# An antibody Fv interface with a Brevibacterium MerR family regulator

The starting design was an antibody Fv modelled against a MerR family transcriptional regulator from Brevibacterium, possibly a single domain of that protein. Its two chains met around an arginine-bearing helix and reached onto the neighbouring loops and strands.

Target sequence: MHIYLADRRYFVKRTGGKLLEEFFAVVGASRGRTFSISVVAEMTGMGVQTLRQYESRGLVAPSRTNGGTRRYNRGDIARLRRVRELVDMGANLASIGIILDLQDENDSLRYELRRTQ

Starting design: VH: DVQLQESGPSLVKPSQTLSLTCSVTGDSFGFGQLSWIRKFPGNRLEYMGYVNIKGNTYYNPSLKSRISITRDTSKNQYYLDLNSVTTEDTATYYCANIDEGYWGQGTLVTVSA VL: DIVLTQSPATLSVTPGNSVSLSCRASQSVENELHWYQQKSHESPRLLIKFASTLVSGIPSRFSGSGSGTDFTLSINSVETEDFGMYFCQQDYSVPSTFGGGTKLEIK

Co-folded model of the target and the binder:
């Protein structure tokens, strides 16, 4: 187990994925920051090809810079976390898209129900 | 196995709208992006744009406001409309999911008076 | 737009010999450079994705290398079925763009 401190290339290998969860938490607190596809791939361990597959399947939709390159914001990273959790549960990518959409609709309907009471 | 098939007119008059359909068959569950690409005489390829499973589109600026890419998920069909065509739009048109390497066979569209 | 310049425009080779095809990008595309083969009257066929990843079902005599701006497609021991057009494509930045192609023909 190797932990690199004070290095801007922060790579931490741990059993059980705890440090990946710490990355998602840091990103969740990083209001307004965006990340390139290569940074997201490096920090999450999801290869660039996997991130592109998720995009082509409609599971994530990163924005683009003025120069046309992909940028992931904290909402995109949170969605990647949800994708990862469903993959780990054994769902295939097509089912994951349906599940995410249904979860989002459920959350929206529950919010609206609470607001009208 | 996924298959893509382009269909539409092979001859279009200048100033008219070129309209093509891409039909997707086979196991297309989770087919997220559909792109249109054209190949001009002389083997030059041009990426035209895409529509994804969420309905978001991207269009090549070189085509400006002439292009529209739409879809009908109930029919598993995708559409290309290219307005105000000229003879310079003569090309073989392909629909593709380029990330997965699926391409249609292509359809030659000639723009001529 | 990122311009991809392929060289040479035409490459003549005797079957059994090895060749290399070049693709140079006008700015870095990192590793998002893909290689296609297109034979007469056929659709493009994806050979190599992400500069060096061989697509499933593609013969191992094909390989890709490079990153940033300079990329190479190599064919070890060319077979008669390999003749045709080869294109590079970047999908790093919109719009996605293609190179002008290299025609591989029998010597």
């Amino acid at each position: 187990m190797h932990i690199y401190l004070a290095d801007r290339r922060y790579f931490v290998k741990r059993t059980g994925g705890k440090l990946l969860e710490e990355f998602f938490a840091v990103v969740g607190a990083s209001r307004g920051r965006t990340f390139s596809i290569s940074v997201v791939a490096e920090m999450t361990g999801m290869g660039v090809q996997t991130l592109r597959q998720y995009e082509s399947r409609g599971l994530v939709a990163p924005s683009r810079t003025n120069g046309g390159t992909r940028r992931y914001n904290r909402g995109d990273i949170a969605r990647l976390r949800r994708v990862r959790e469903l993959v780990d549960m054994g769902a295939n990518l097509a089912s994951i898209g349906i599940i995410l959409d249904l979860q989002d609709e459920n959350d929206s309907l529950r919010y609206e129900l609470r607001r009208t009471q | 196995d996924v298959q893509l098939q382009e269909s539409g007119p092979s001859l279009v008059k200048p100033s008219q709208t070129l309209s093509l359909t891409c039909s997707v068959t086979g196991d297309s569950f989770g087919f997220g992006q559909l792109s249109w690409i054209r190949k001009f005489p002389g083997n030059r390829l041009e990426y035209m744009g895409y529509v994804n499973i969420k309905g978001n589109t991207y269009y090549n600026p070189s085509l400006k406001s002439r292009i529209s890419i739409t879809r009908d998920t109930s029919k598993n069909q995708y559409y290309l409309d290219l307005n105000s065509v000229t003879t310079e739009d003569t090309a073989t048109y392909y629909c593709a999911n380029i990330d997965e390497g699926y391409w249609g066979q292509g359809t030659l569209v000639t723009v001529s008076a | 737009d990122i311009v991809l310049t392929q060289s040479p425009a035409t490459l003549s080779v005797t079957p059994g010999n090895s060749v290399s095809l070049s693709c140079r990008a006008s700015q870095s595309v990192e590793n998002e450079l893909h290689w296609y083969q297109q034979k007469s009257h056929e659709s493009p066929r994806l050979l190599i994705k992400f500069a060096s990843t061989l697509v499933s079902g593609i013969p191992s005599r094909f390989s890709g290398s490079g990153s940033g701006t300079d990329f190479t497609l190599s064919i070890n021991s060319v077979e008669t079925e390999d003749f045709g057009m080869y294109f590079c494509q970047q999908d790093y930045s919109v719009p996605s763009t293609f190179g002008g192609g290299t025609k591989l023909e029998i010597k």

Residues are numbered sequentially along each chain. At the centre, heavy-chain D99 formed a salt bridge with target R52, light-chain E32 and D91 each paired with target R52 and R70, and heavy-chain E100 paired with target R57. Light-chain F50 lay against the same helix, while light-chain Y92, S93 and V94 followed the target's strands and turn between R64 and T69. On the other flank, heavy-chain F29 rested on target A94 and I98.

All structures were computed, and each change in binding reflects how a prediction model rated the interface rather than any measurement. Each mutant was compared with the baseline, the best design up to that point.

## The light-chain contacts and the heavy-chain flank

The first mutant, heavy-chain E100T with light-chain F50Q/T53Q, was expected to hurt binding severely. It removed the charge that paired with target R57, replaced the ring lying on target V48, Q49 and R52, and lengthened the side chain hydrogen-bonded to Q49. The mutant could not be placed reliably on the target, so its new contacts and the share of each mutation remained unknown.

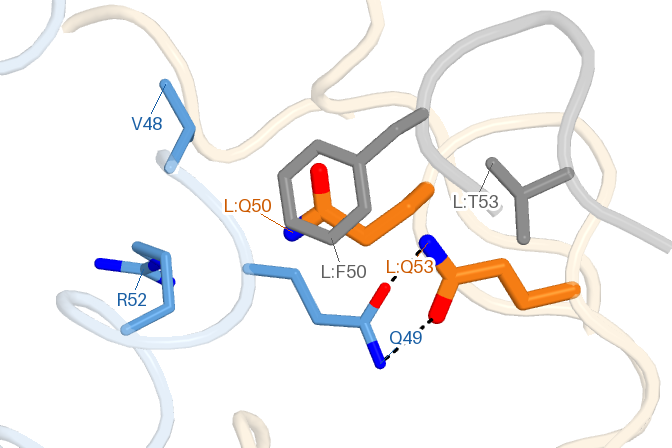
Light-chain F50Q/T53Q beside target V48, Q49 and R52, with old side chains in gray, new ones in orange and target residues in blue. These views use one predicted model apiece and draw its polar contacts as dashes; some don't hold up in repeat predictions, and the text doesn't count them.

Heavy-chain F29W with light-chain Y92L was also expected to hurt, though less. In the baseline, heavy-chain F29 met target A94 and I98, and light-chain Y92 leaned on target T69. Tryptophan may have been too bulky for the first site, or leucine a poor substitute for a flat ring at the second, but no dependable structure emerged to distinguish these ideas.

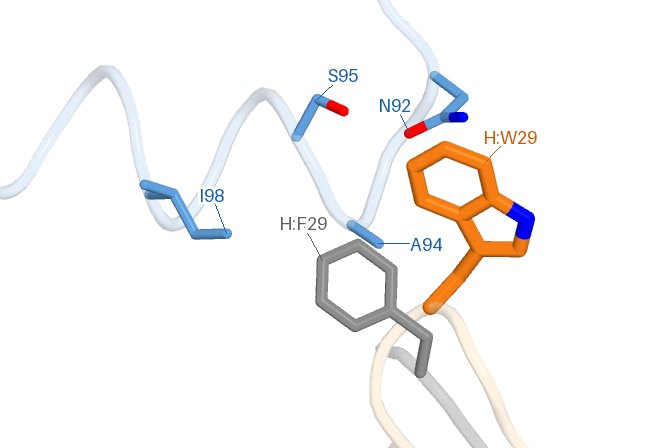
Heavy-chain F29W near target N92, A94, S95 and I98.

Combining heavy-chain G30V with light-chain F50T/T53S was expected to hurt greatly. The glycine had only grazed target R57 and A94, whereas the light-chain pair had covered the helix around target Q49. Smaller hydroxyl-bearing residues would plausibly bury less of that surface, although the mutant's binding geometry was unresolved.

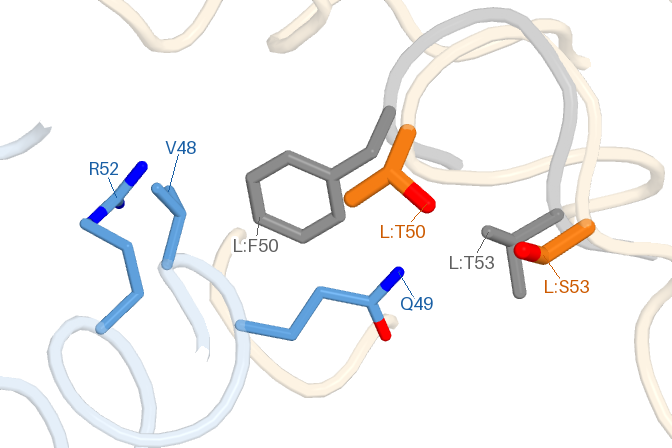
Light-chain F50T/T53S, superimposed on the baseline pose, with target V48, Q49 and R52.

A similarly large loss was predicted for heavy-chain G32S with light-chain F50H/S93Y. Histidine kept a ring at light-chain position 50, but a smaller and more polar one. Tyrosine replaced a serine hydrogen-bonded to the backbone of target G67, and the heavy-chain mutation added a side chain near target S56, R57 and G58. Any of these could have disturbed the fit, and the model found no convincing arrangement.

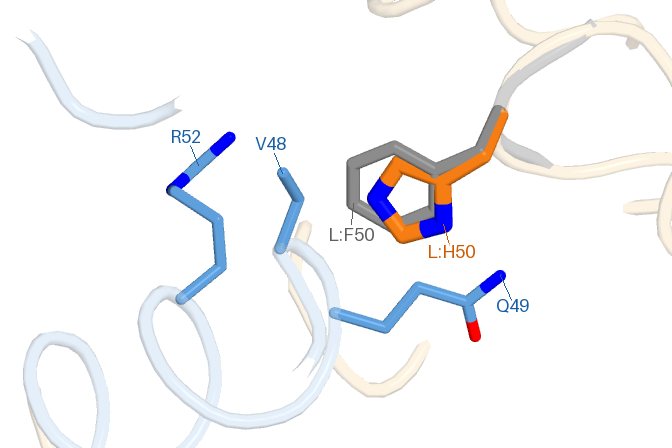
Light-chain F50H, overlaid on the baseline pose, with target V48, Q49 and R52.

Light-chain Y92W/S93G, confined to CDR-L3, was expected to hurt badly. It enlarged the ring beside target T69 and deleted the hydroxyl that reached the backbone of target G67. Glycine might also have loosened the loop, though the predicted complex was too uncertain to show this.

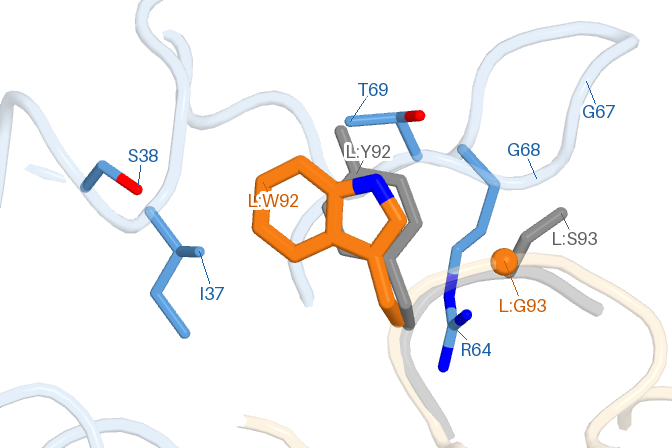
Light-chain Y92W/S93G among target I37, S38, R64, G67, G68 and T69.

For heavy-chain G32D/E100S with light-chain F50I, the expectation was again severe harm. Serine could not preserve the salt bridge to target R57, aspartate introduced bulk and charge where glycine had approached the helix end, and isoleucine offered a branched surface in place of the ring against target R52. No reliable placement was obtained. Keeping light-chain position 50 hydrophobic was not sufficient in this combination.

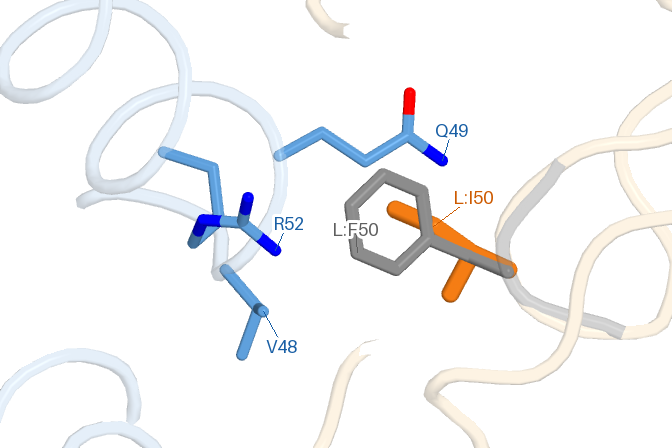
Light-chain F50I, placed on the baseline pose, with target V48, Q49 and R52.

## The helix end and the adjoining loops

Heavy-chain F29S/G32R/I53W was expected to hurt binding. It gave up the ring that contacted target A94 and I98, while putting large side chains where glycine and isoleucine had sat next to target G58. Crowding at the helix end was a possible cause, but the mutant's position on the target remained uncertain.

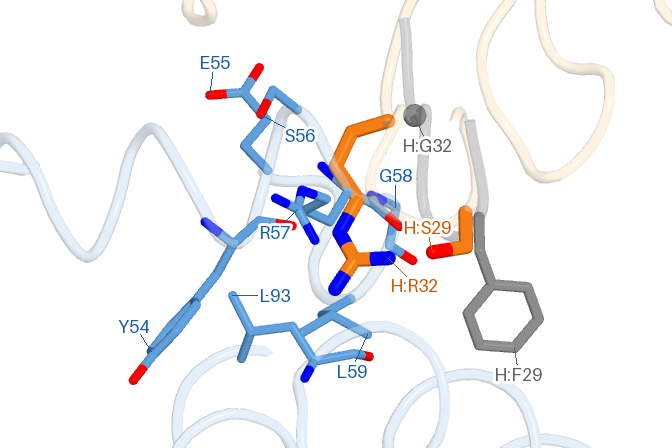
Heavy-chain F29S/G32R, superimposed on the baseline pose, with target Y54 through L59 and L93.

Heavy-chain Q33F/E100N with light-chain K49L was expected to hurt considerably more. Heavy-chain Q33 had rested against target S56 and shared a backbone hydrogen bond with it, an arrangement that a rigid ring might disrupt. Asparagine removed the charge facing target R57, while the framework lysine had only brushed target Q49. Without a trustworthy complex, the new contacts could not be assessed.

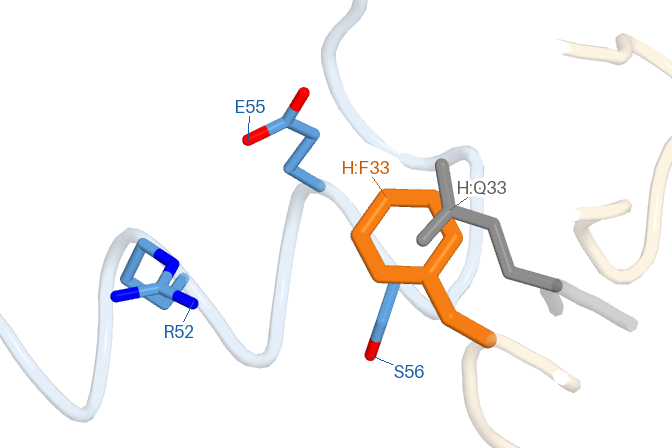
Heavy-chain Q33F beside target R52, E55 and S56.

Heavy-chain K54R with light-chain E32D was expected to help, and this mutant became the baseline. Both mutations conserved charge. The shorter light-chain D32 kept the salt bridges to target R52 and R70, perhaps with less flexibility to lose on binding. Heavy-chain R54 lost the lysine's salt bridge to target D101 and remained near the like-charged target R79. The contacts therefore did not readily explain the gain.

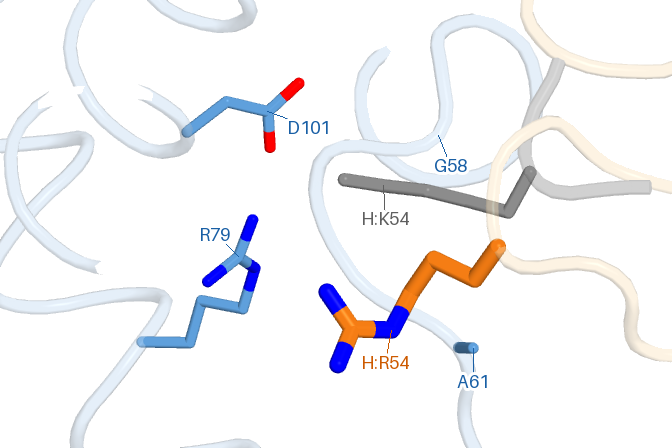
Heavy-chain K54R with target G58, A61, R79 and D101.

On this background, light-chain F50I/V94S was expected to hurt sharply. Light-chain F50 had covered target Q49 and R52, and light-chain V94 had nestled against target R64 and G68, with a backbone hydrogen bond to G68. Serine could in principle keep that bond but would supply less nonpolar surface. Poorer packing at either site was a reasonable inference, though the model did not settle on a binding mode.

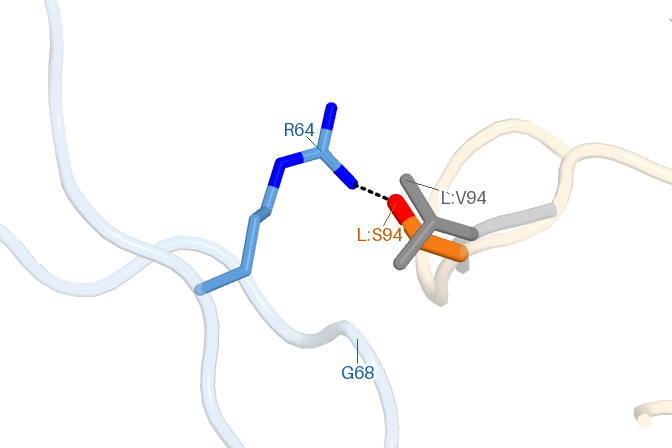
Light-chain V94S beside target R64 and G68.

A large loss was likewise expected from heavy-chain N52M with light-chain T53S. The asparagine had made only marginal contact with target A61, and serine retained a hydroxyl like the one bonded to target Q49. The threonine methyl may have helped orient that bond, or methionine may have fitted poorly. With no credible structure for the mutant, the size of the loss went unexplained.

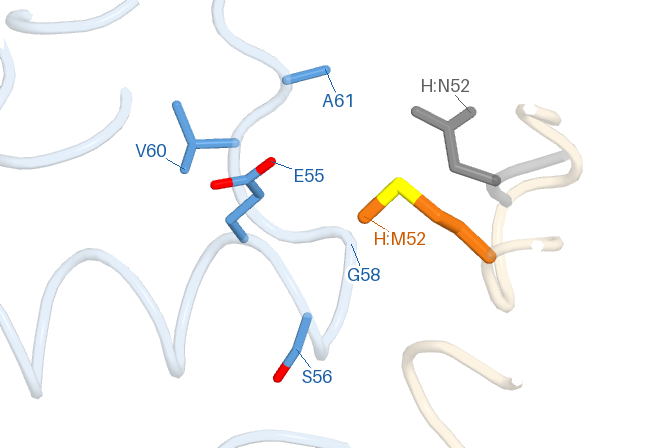
Heavy-chain N52M among target E55, S56, G58, V60 and A61.

Heavy-chain F29L/G32D with light-chain S93I was expected to hurt substantially. Heavy-chain F29 had no consistent target contact in this baseline, so the other mutations seemed likelier causes. Aspartate might have crowded target S56, R57 and G58, and isoleucine could not reproduce the serine's hydrogen bond to the target G67 backbone. The predicted placement was too doubtful to test either reading.

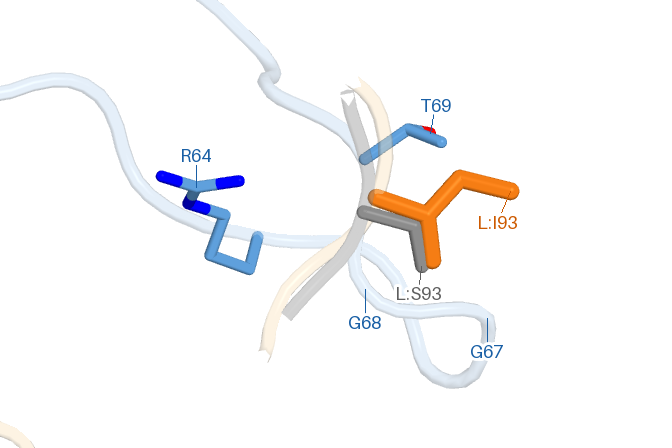
Light-chain S93I, overlaid on the baseline pose, with target R64, G67, G68 and T69.

## CDR-H2 and the central arginines

Heavy-chain G30K/N52H/D99T was expected to help, and all three mutations were carried forward. Where asparagine had scarcely reached the target, heavy-chain H52 hydrogen-bonded to the backbone of target E55 and V60 and lay against G58 and A61. An imidazole offers both polar nitrogens and a flat face, which plausibly suited this exposed backbone. Heavy-chain K30 gained packing and a backbone hydrogen bond with target R57. Heavy-chain T99 exchanged the salt bridge to target R52 for a hydrogen bond and packing, while staying against target S56.

Elsewhere, heavy-chain R54 settled onto target V60, A61 and R79, and light-chain S93 lost its bond to target G67. The gain could not be assigned to any single mutation.

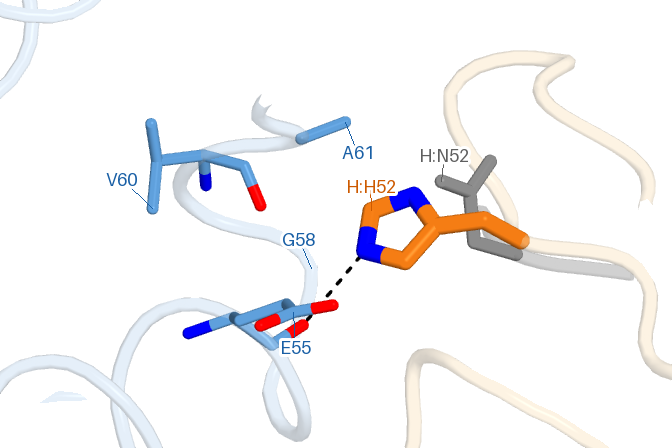
Heavy-chain N52H with target E55, G58, V60 and A61.

The reversion heavy-chain T99D, together with light-chain S93N, was expected to hurt severely. Aspartate recovered the salt bridge to target R52 but no longer packed against it. Asparagine hydrogen-bonded to target T69 and the G67 backbone, keeping the serine's packing on G68 but not on T69. These added polar contacts did not account for a loss. Since target R52 already had light-chain D32 and D91 as partners, a neutral, close-fitting threonine may have served better than another buried acid, although the asparagine could also have been responsible.

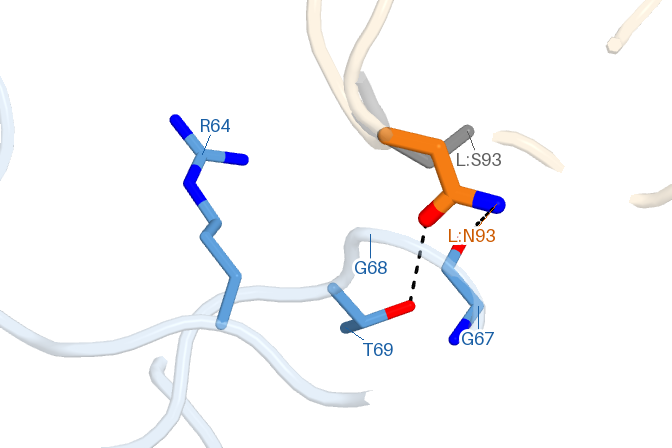
Light-chain S93N beside target R64, G67, G68 and T69.

Light-chain T53I/D91F was expected to hurt by a wide margin. Light-chain D91 had formed salt bridges with target R52 and R70, along with packing on R52 and a backbone hydrogen bond to R70. Phenylalanine could not balance those charges, and isoleucine lacked the hydroxyl that bonded to target Q49. Loss of polar complementarity was the likely explanation, though no secure model of the complex resulted.

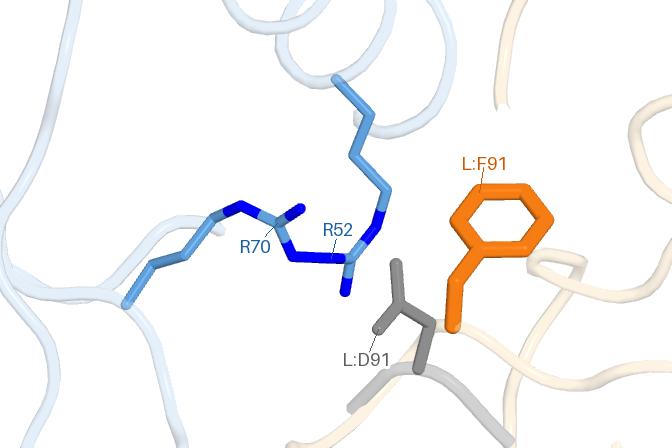
Light-chain D91F with target R52 and R70.

Heavy-chain K30G/I53V/Y102T was expected to help and supplied the next baseline. The restored glycine gave up the lysine's hold on target R57, valine kept the contact isoleucine had made with target G58, and heavy-chain position 102 had no stable target contact before or after. Heavy-chain E100 newly packed against target S56. Smaller side chains may have let the loops seat more closely, but the contacts at the mutated positions offered no direct explanation.

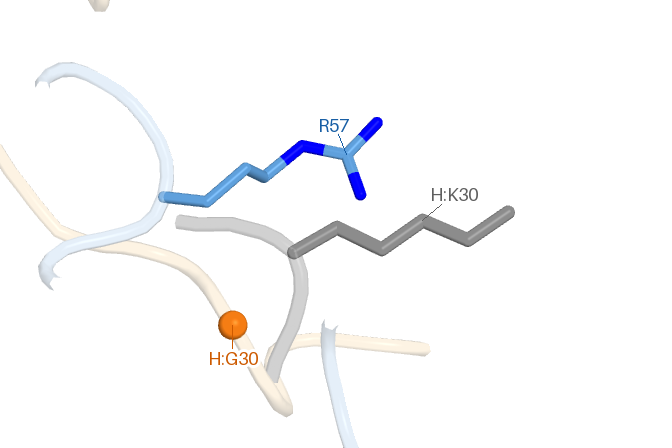
Heavy-chain K30G beside target R57.

Heavy-chain G30K/N56Q with light-chain D91E was expected to hurt markedly. This time the lysine only skimmed target S56 and R57. Glutamine preserved the asparagine's hydrogen bonds to the backbone of target A61 and P62 and added packing on A61. Light-chain E91 kept the salt bridge to target R52 and the backbone bond to R70, but lost the R70 salt bridge and the packing on R52. Heavy-chain V53 also lost its packing on target G58, while light-chain E30 gained a hydrogen bond to target S38. The longer acid probably fitted the arginine pair less well, although it was not tested alone.

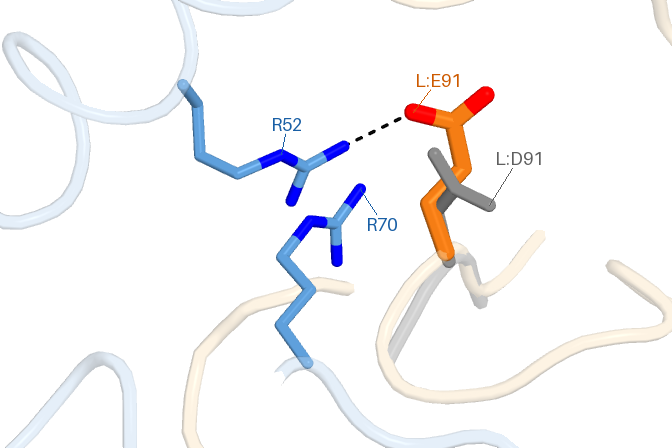
Light-chain D91E with target R52 and R70.

## The interface as a whole

The best design carried heavy-chain N52H/I53V/K54R/D99T/Y102T and light-chain E32D. Together these mutations were expected to help greatly relative to the start, and the interface was predicted with confidence.

Final design: VH: DVQLQESGPSLVKPSQTLSLTCSVTGDSFGFGQLSWIRKFPGNRLEYMGYVHVRGNTYYNPSLKSRISITRDTSKNQYYLDLNSVTTEDTATYYCANITEGTWGQGTLVTVSA VL: DIVLTQSPATLSVTPGNSVSLSCRASQSVENDLHWYQQKSHESPRLLIKFASTLVSGIPSRFSGSGSGTDFTLSINSVETEDFGMYFCQQDYSVPSTFGGGTKLEIK

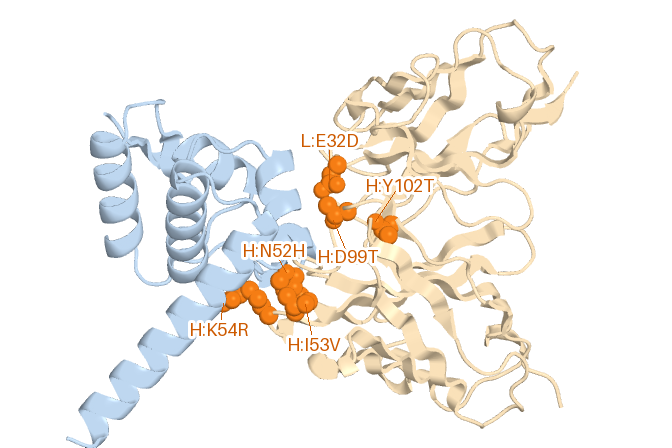
The final complex, with the target in pale blue, the binder in pale orange and side chains that differ from the start as orange spheres.

The predictions favored a binder that met target R52 and R70 with short acids at light-chain positions 32 and 91, and flanked R52 with the ring of light-chain F50 and a neutral heavy-chain T99. Heavy-chain E100 supplied the countercharge for target R57, and light-chain T53 a hydroxyl for target Q49. Along the target backbone from E55 to P62, the favored design used heavy-chain H52 and N56 for hydrogen bonds and V53 and R54 for packing, with heavy-chain G32 bonding backbone to backbone with target S56. Aromatic Y92, small S93 and nonpolar V94 of the light chain fitted the target's turn around G68.

The predictions disfavored combinations that replaced light-chain F50, T53 or S93, added a side chain at heavy-chain position 32, neutralized heavy-chain E100, or lengthened or removed the acid at light-chain position 91. Because mutations always came in groups, each of these preferences remained an inference. Overall, the modelled interface appeared to reward close fit around the arginines and the exposed backbone more than additional salt bridges.